# Engineering a nanobody against a cyanobacterial rhodanese domain

The target was a rhodanese domain-containing protein from Cyanophyceae. Its binding site was largely helical, with contributions from a strand and nearby loops.

Target sequence: MISDLVAEVHDLKFRLEWGQPAFTIIDVRDRHTYNYNRITGAMQMPLDELVKRAKSALHPERQIYIYGDSDTQAGYAVQLLRAAGFMNATVLRGGIKAWKIVGGATEGVAA

Starting nanobody sequence: QVQLVESGGGLVQPGRSLRLSCAASGYDFSIFTHAWYRQAPGKQRELVASIFLESNINYADSVKGRFTISRDNGKNTVYLQMNSLKPEDTAVYYCNVGLKMYWGQGTQVTVSS

Co-folded model of the target and the binder:
Amino acid sequence: MISDLVAEVHDLKFRLEWGQPAFTIIDVRDRHTYNYNRITGAMQMPLDELVKRAKSALHPERQIYIYGDSDTQAGYAVQLLRAAGFMNATVLRGGIKAWKIVGGATEGVAA
Amino acid sequence: QVQLVESGGGLVQPGRSLRLSCAASGYDFSIFTHAWYRQAPGKQRELVASIFLESNINYADSVKGRFTISRDNGKNTVYLQMNSLKPEDTAVYYCNVGLKMYWGQGTQVTVSS
């Protein structure tokens, strides 16, 4: 199970609707962008503090879905987390844009 | 399911060149960091070069100016062009993806007269 580096938004949405919600969604975009609009339940962890915050907040075996401003940013974040022991860190392909296309729930408001 | 297959190693004389290739499959090639490591007998495996996208390239000091890492996203292949080879470059060279997440089997490079 731990070998998947990338997940599709439709699969995550299906898991939320029909499966056990034992996972964490991390948004590595900046705070302003996160506050404006984010995937429901996503935790914000800026890339430059990602490993520190993840170690303080999450168990290493946690299933983690990561998105950012781009799949390359999310891919870099996954690599940092896996190097730090979070072996179930996975890129959410297409991020919040793809999530909205499949009708996924979002949070945030102009604050 | 992640596979990394190195090729291009061999025995060469000092001053000559070799080009290593690493064919990758089973993952989204373009969004992860790729690297070459090497391990000489009796030594720890060490980073030789890494590439993330086209803009984040790093080299060990011992190979700067002589080795060039590159990649071809269309072929899912990472390359290491090794010029001006020296006996101290003798090692098994390993392809790596994802900051040590996955490794190839290695290819031997021997620089000797």

All structures and outcomes described here were computed, and none was verified by experiment. Residues are numbered sequentially along each chain, without an antibody numbering scheme.

In the starting complex, the binder's CDR1 loop placed F32 against target L5, V6, G75 and Q79. Binder T33 hydrogen-bonded to target Q79, and binder D28 formed a salt bridge with target R93. CDR2 covered target T72 and Y76, while CDR3 reached L5, Q79 and R82.

## Design 1: F52H/L99M

With F52H/L99M, the starting nanobody was predicted to remain the better binder. Binder F52 had rested against target T72 and Y76, and binder L99 against Q79. The variant, with a more polar ring and a more flexible chain, could not be placed reliably, so its contacts offered no explanation.

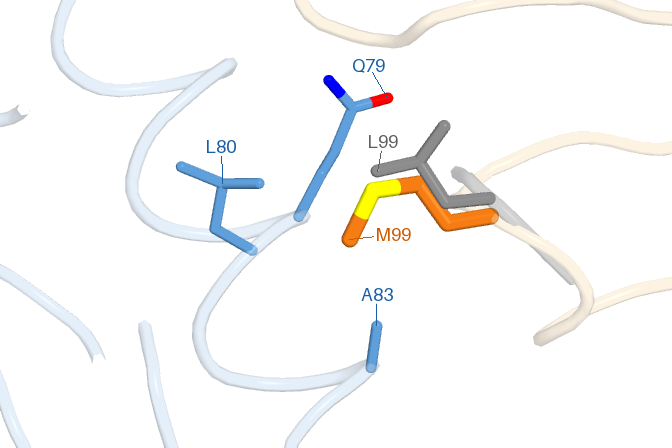
L99M is overlaid on the earlier pose near target Q79, L80 and A83, with the old side chain gray, the new one orange and target residues blue. These views use one predicted model apiece and draw its polar contacts as dashes; some don't hold up in repeat predictions, and the text doesn't count them.

## Design 2: S30G/F32W/F52H/L99M

Versus the starting nanobody, S30G/F32W/F52H/L99M was predicted to bind far better, and it became the best design so far. Binder S30 had lacked a steady contact, whereas G30 made a backbone hydrogen bond to target T72. The larger ring of binder W32 gave up target V6 but added I2, V78 and V91, a nonpolar patch well suited to tryptophan.

Binder H52 kept the old ring's packing and added a hydrogen bond to the target T72 backbone, while binder M99 reached target Y76 as well as Q79. Binder I31 lost target T72 and V91, but binder V97 and Y102 engaged the target's N-terminus. Since F52H/L99M alone had fared worse, the gain apparently required S30G, F32W or both.

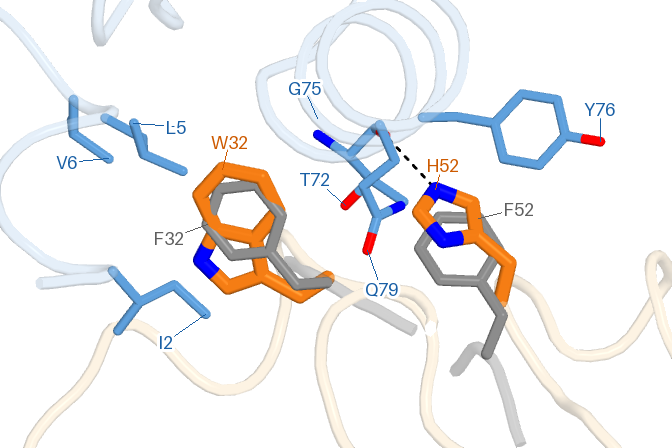
F32W and F52H are shown with target I2, L5, V6, T72, G75, Y76 and Q79.

## Design 3: G30S/H52F

The predicted binding outlook for G30S/H52F was strongly negative. These reversions replaced both binder residues that hydrogen-bonded to target T72, and no dependable pose emerged. Glycine may allow a backbone shape that serine disfavors, and the phenylalanine ring lacks histidine's polar nitrogens. Binder W32 and M99 were evidently insufficient by themselves.

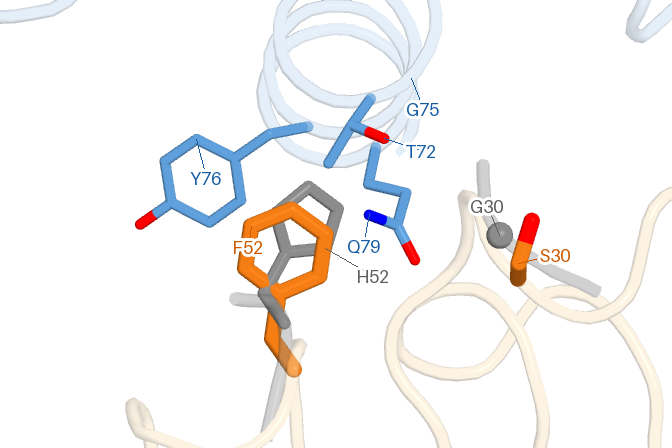
H52F and G30S are shown with target T72, G75, Y76 and Q79.

## Design 4: G30S/N56L/V97I/Y102F

Owing to G30S/N56L/V97I/Y102F, the modelled complex weakened greatly. Binder G30 had bonded to target T72, binder V97 and Y102 had held target I2, and binder N56 had only grazed target Y76. The variant's placement was uncertain, and although G30S again accompanied a large loss, its share could not be separated.

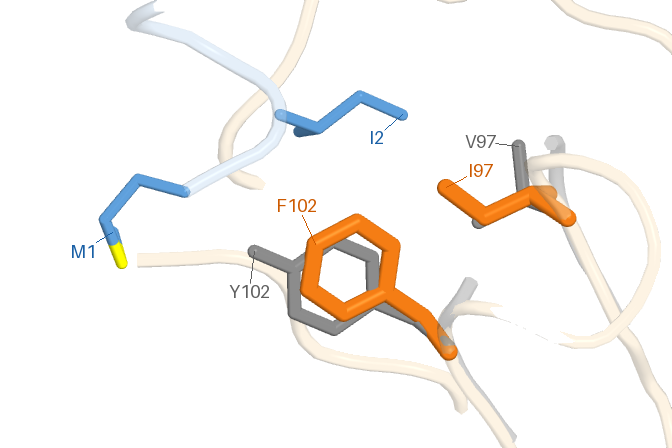
Y102F and V97I are overlaid on the earlier pose beside target M1 and I2.

## Design 5: D28R/G30S/I31S/Y102R

With D28R/G30S/I31S/Y102R, the best design so far was expected to remain much the better binder. No reliable pose was found, but arginine at binder position 28 could have repelled target R93. The other replacements removed the glycine beside target T72, the isoleucine against D71 and the aromatic ring over M1 and I2.

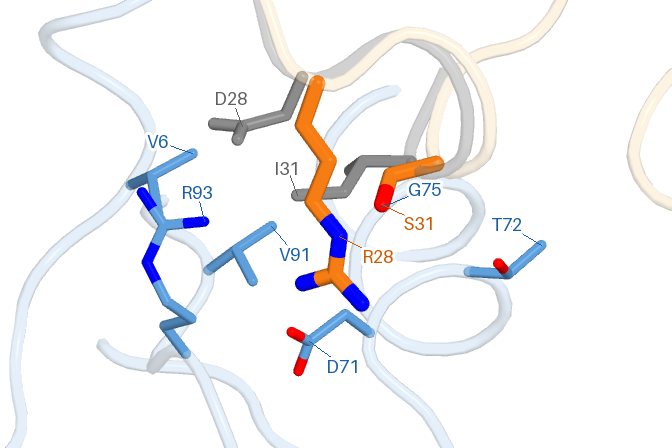
I31S and D28R are overlaid on the earlier pose near target V6, D71, T72, V91 and R93.

## Design 6: D28E/I31Y

Compared with the best design so far, D28E/I31Y was predicted to bind worse. Binder E28 preserved the salt bridge with target R93. Where binder I31 had touched only target D71, Y31 also reached V6 and V91 and hydrogen-bonded to D71 and R93. However, binder W32 and V97 both lost target I2, suggesting that the local gains came at the expense of fit elsewhere.

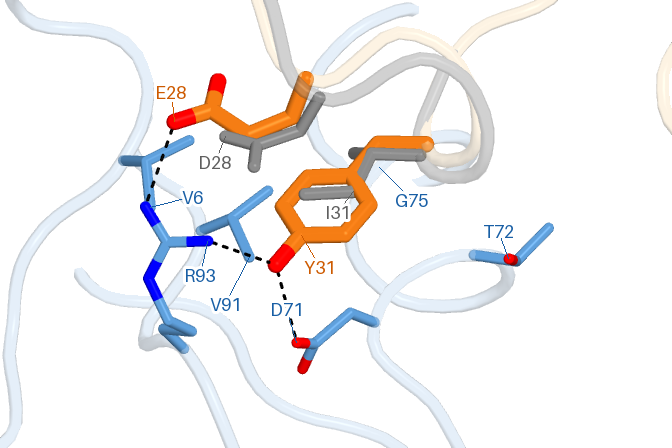
I31Y and D28E are shown with target V6, D71, V91 and R93.

## Design 7: G30D/H52F/L53G/M99L

For G30D/H52F/L53G/M99L, the computed binding outlook was negative. Binder D30 and G53 made no lasting contact with target T72, and binder F52 packed there without histidine's hydrogen bond. Binder L99 fell short of target Y76, while binder W32 and V97 lost target I2. A looser hold on the T72 helix was a plausible cause, although binder I31 regained contact with it.

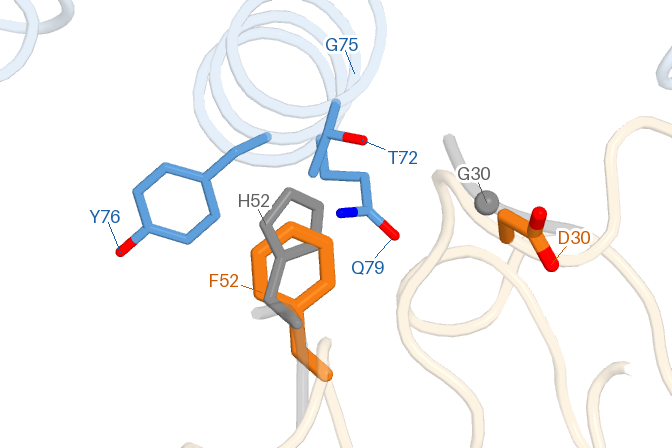
H52F and G30D are shown with target T72, G75, Y76 and Q79.

## Design 8: G98N/Y102F

As a result of G98N/Y102F, the complex was predicted to weaken sharply. Binder G98 had lightly brushed target Q79, and binder Y102 had covered target M1 and I2, bonding to the latter's backbone. Crowding at position 98 or loss of the tyrosine hydroxyl might have mattered, but there was no trustworthy pose to tell them apart.

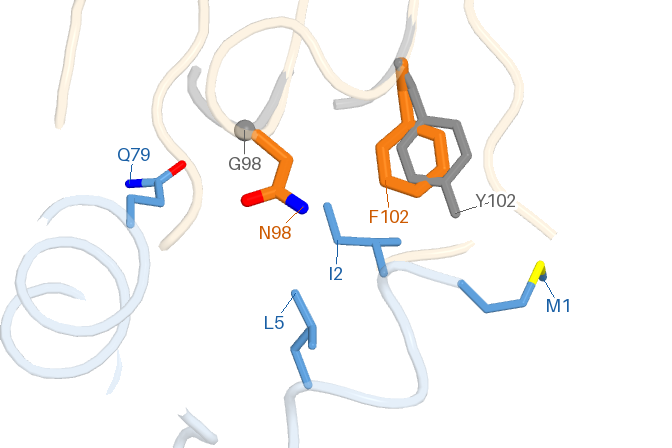
G98N and Y102F are overlaid on the earlier pose near target M1, I2, L5 and Q79.

## Design 9: L53G/E54D

With L53G/E54D, the nanobody was predicted to outperform the best design so far, and both replacements were carried forward. Binder L53 had leaned on target T72, which G53 scarcely reached, and neither acid at binder position 54 made a steady contact. The contacts did not explain the gain, though CDR2 may have adopted a more comfortable conformation.

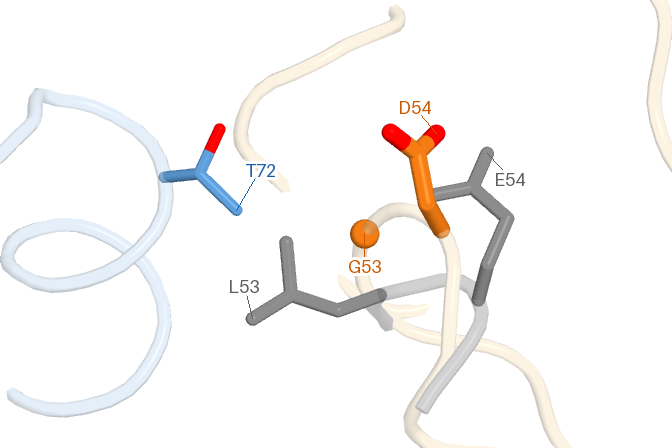
L53G and E54D are shown with target T72.

## Design 10: Y27F/T33I

Versus the best design so far, Y27F/T33I was predicted to bind far worse. Binder Y27 had touched target I2, but F27 did not. Binder I33 packed against target Y76 and Q79 and kept its backbone bond to Q79, yet lacked the hydroxyl for threonine's side-chain bond. Both hydrogen bonds to target T72 also vanished, as did the contact of binder W32 with I2. Added nonpolar packing seemed a poor exchange for this polar network.

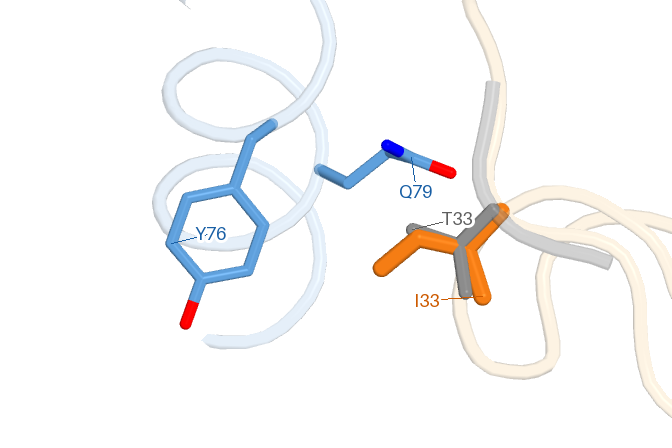
T33I is shown with target Y76 and Q79.

## Design 11: H52F/M99L

The modelled binding outlook for H52F/M99L was strongly unfavorable. Binder F52 still lay against target T72 and Y76 but made no hydrogen bond, and binder L99 lost Y76. Binder I31 gained contact with target T72, but the unchanged binder G30 lost its bond there, and binder Y27 and W32 slipped off target I2. The H52/M99 pair, unhelpful in the starting nanobody, thus appeared to support the wider interface in this background.

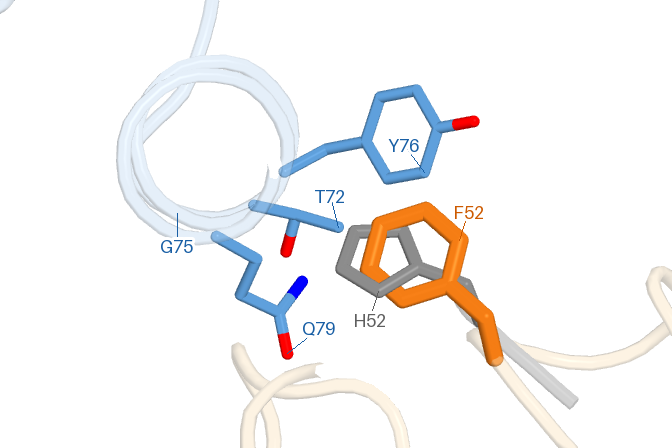
H52F is shown with target T72, G75, Y76 and Q79.

## Design 12: D28W/W32M

After D28W/W32M, the predicted strength of the complex stayed about the same, and the pair was not adopted. Binder M32 kept target I2, L5 and Q79 but lost G75, V78 and V91. Binder W28 exchanged the salt bridge for packing against target V6, D71 and R93. Binder I31 gained target G75 and a backbone bond to Q79, while binder V97 lost I2. Gains and losses may have cancelled.

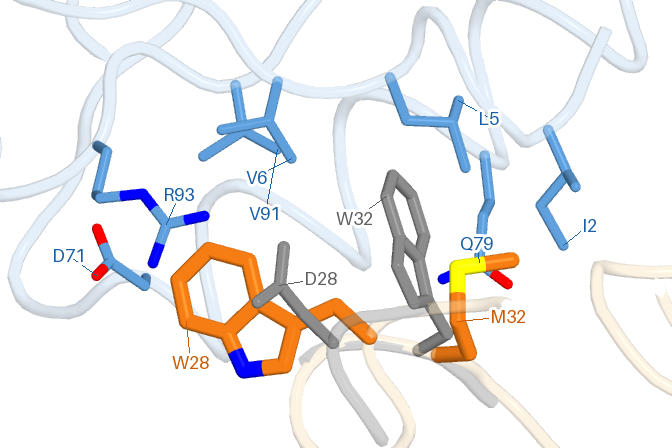
W32M and D28W are shown with target I2, L5, V6, D71, Q79, V91 and R93.

## Design 13: D28N/G30R/N56D/Y102L

With D28N/G30R/N56D/Y102L, the best design so far was predicted to remain by far the stronger binder. The replacements neutralized the partner of target R93, put a bulky residue beside T72, added a charge near Y76 and removed the ring covering M1 and I2. The variant had no well-defined pose, and no single cause could be assigned.

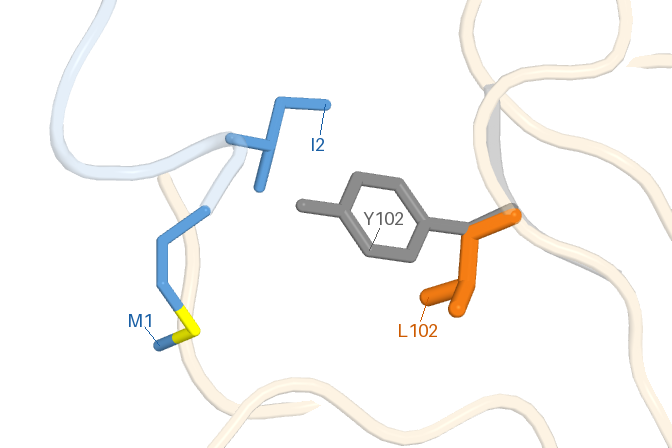
Y102L is overlaid on the earlier pose beside target M1 and I2.

## Design 14: D28S/K100E

Against the best design so far, D28S/K100E was predicted to bind better, and both replacements were kept. Binder S28 formed a hydrogen bond with target R93 in place of the salt bridge, so a charge there appeared dispensable. Neither lysine nor glutamate at binder position 100 contacted the target steadily. That charge reversal may have acted at longer range, but the contacts left the gain unexplained.

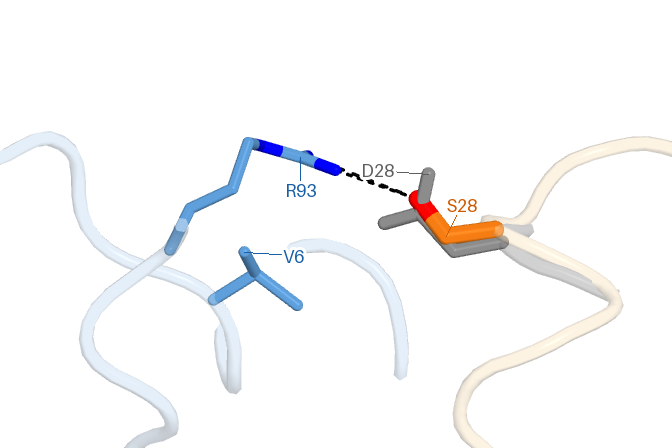
D28S is shown with target V6 and R93.

## Design 15: I31Q/T33M

The expected binding outlook for I31Q/T33M was much poorer. Binder I31 had rested on target D71, and binder T33 had bonded to target Q79 through both backbone and side chain. The new contacts could not be established, but, as in design 10, removal of the threonine hydroxyl may have contributed.

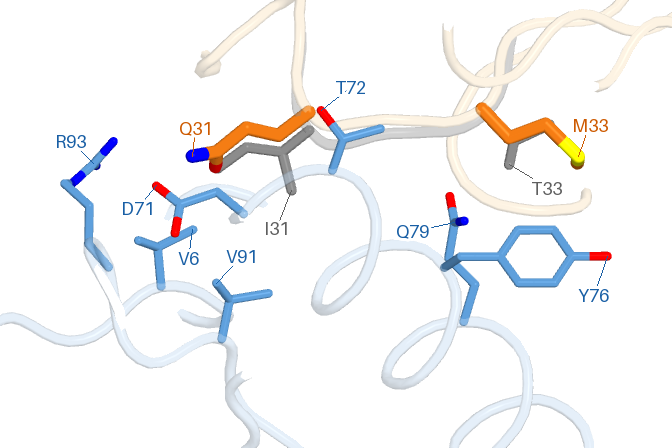
I31Q and T33M are overlaid on the earlier pose near target D71, T72, Y76 and Q79.

## Design 16: S28A/G98D

Owing to S28A/G98D, the computed complex became far weaker and had no reliable pose. Alanine lacked the hydroxyl with which binder S28 had bonded to target R93, and aspartate added bulk and charge where binder G98 had skimmed target Q79. Together with design 8, this suggested little room at position 98, although neither design isolated it.

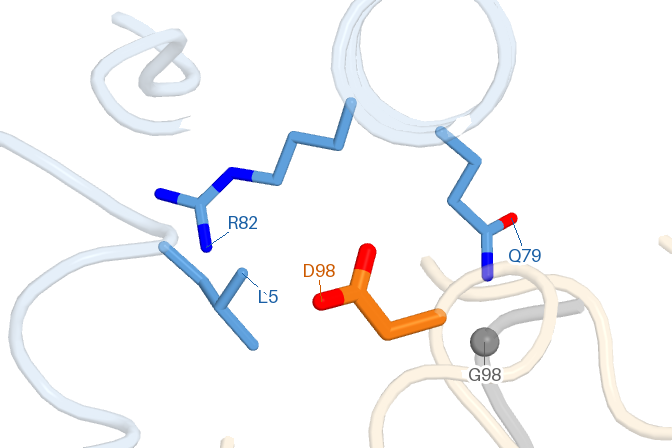
G98D is shown with target L5, Q79 and R82.

## The final design: D28S/S30G/F32W/F52H/L53G/E54D/L99M/K100E

Design 14 was the best overall and was predicted to bind far better than the starting nanobody, with a confidently modelled interface. It combined the replacements of designs 2, 9 and 14.

Final sequence: QVQLVESGGGLVQPGRSLRLSCAASGYSFGIWTHAWYRQAPGKQRELVASIHGDSNINYADSVKGRFTISRDNGKNTVYLQMNSLKPEDTAVYYCNVGMEMYWGQGTQVTVSS

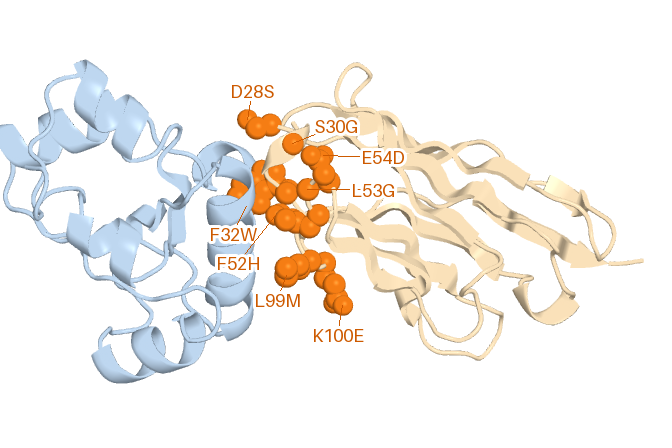
The whole final complex is shown with the target pale blue, the binder pale orange and side chains that differ from the start as orange spheres.

## What the target wants from a binder

The predictions favored hydrogen bonds to the target helix bearing T72 and Q79, supplied by binder glycine 30, histidine 52 and threonine 33. Around these they favored nonpolar packing: isoleucine 31 against target D71, methionine 99 against Y76, Q79 and L80, and tryptophan 32 among I2, L5, V78 and V91. Methionine was tolerated at position 32 when paired with tryptophan at 28.

Binder Y27, V97, M101 and Y102 covered the target's N-terminal segment around I2. A small polar serine at binder position 28 sufficed for target R93, and the best design also carried G53, D54 and E100, which made little or no direct contact.

The predictions disfavored every combination that replaced binder G30 or G98, put a nonpolar residue at 33, restored phenylalanine at 52 or removed tyrosine from 102, although none of these changes was tested alone. They also cautioned against gaining local contacts at the cost of those with target I2 or the hydrogen bonds to T72.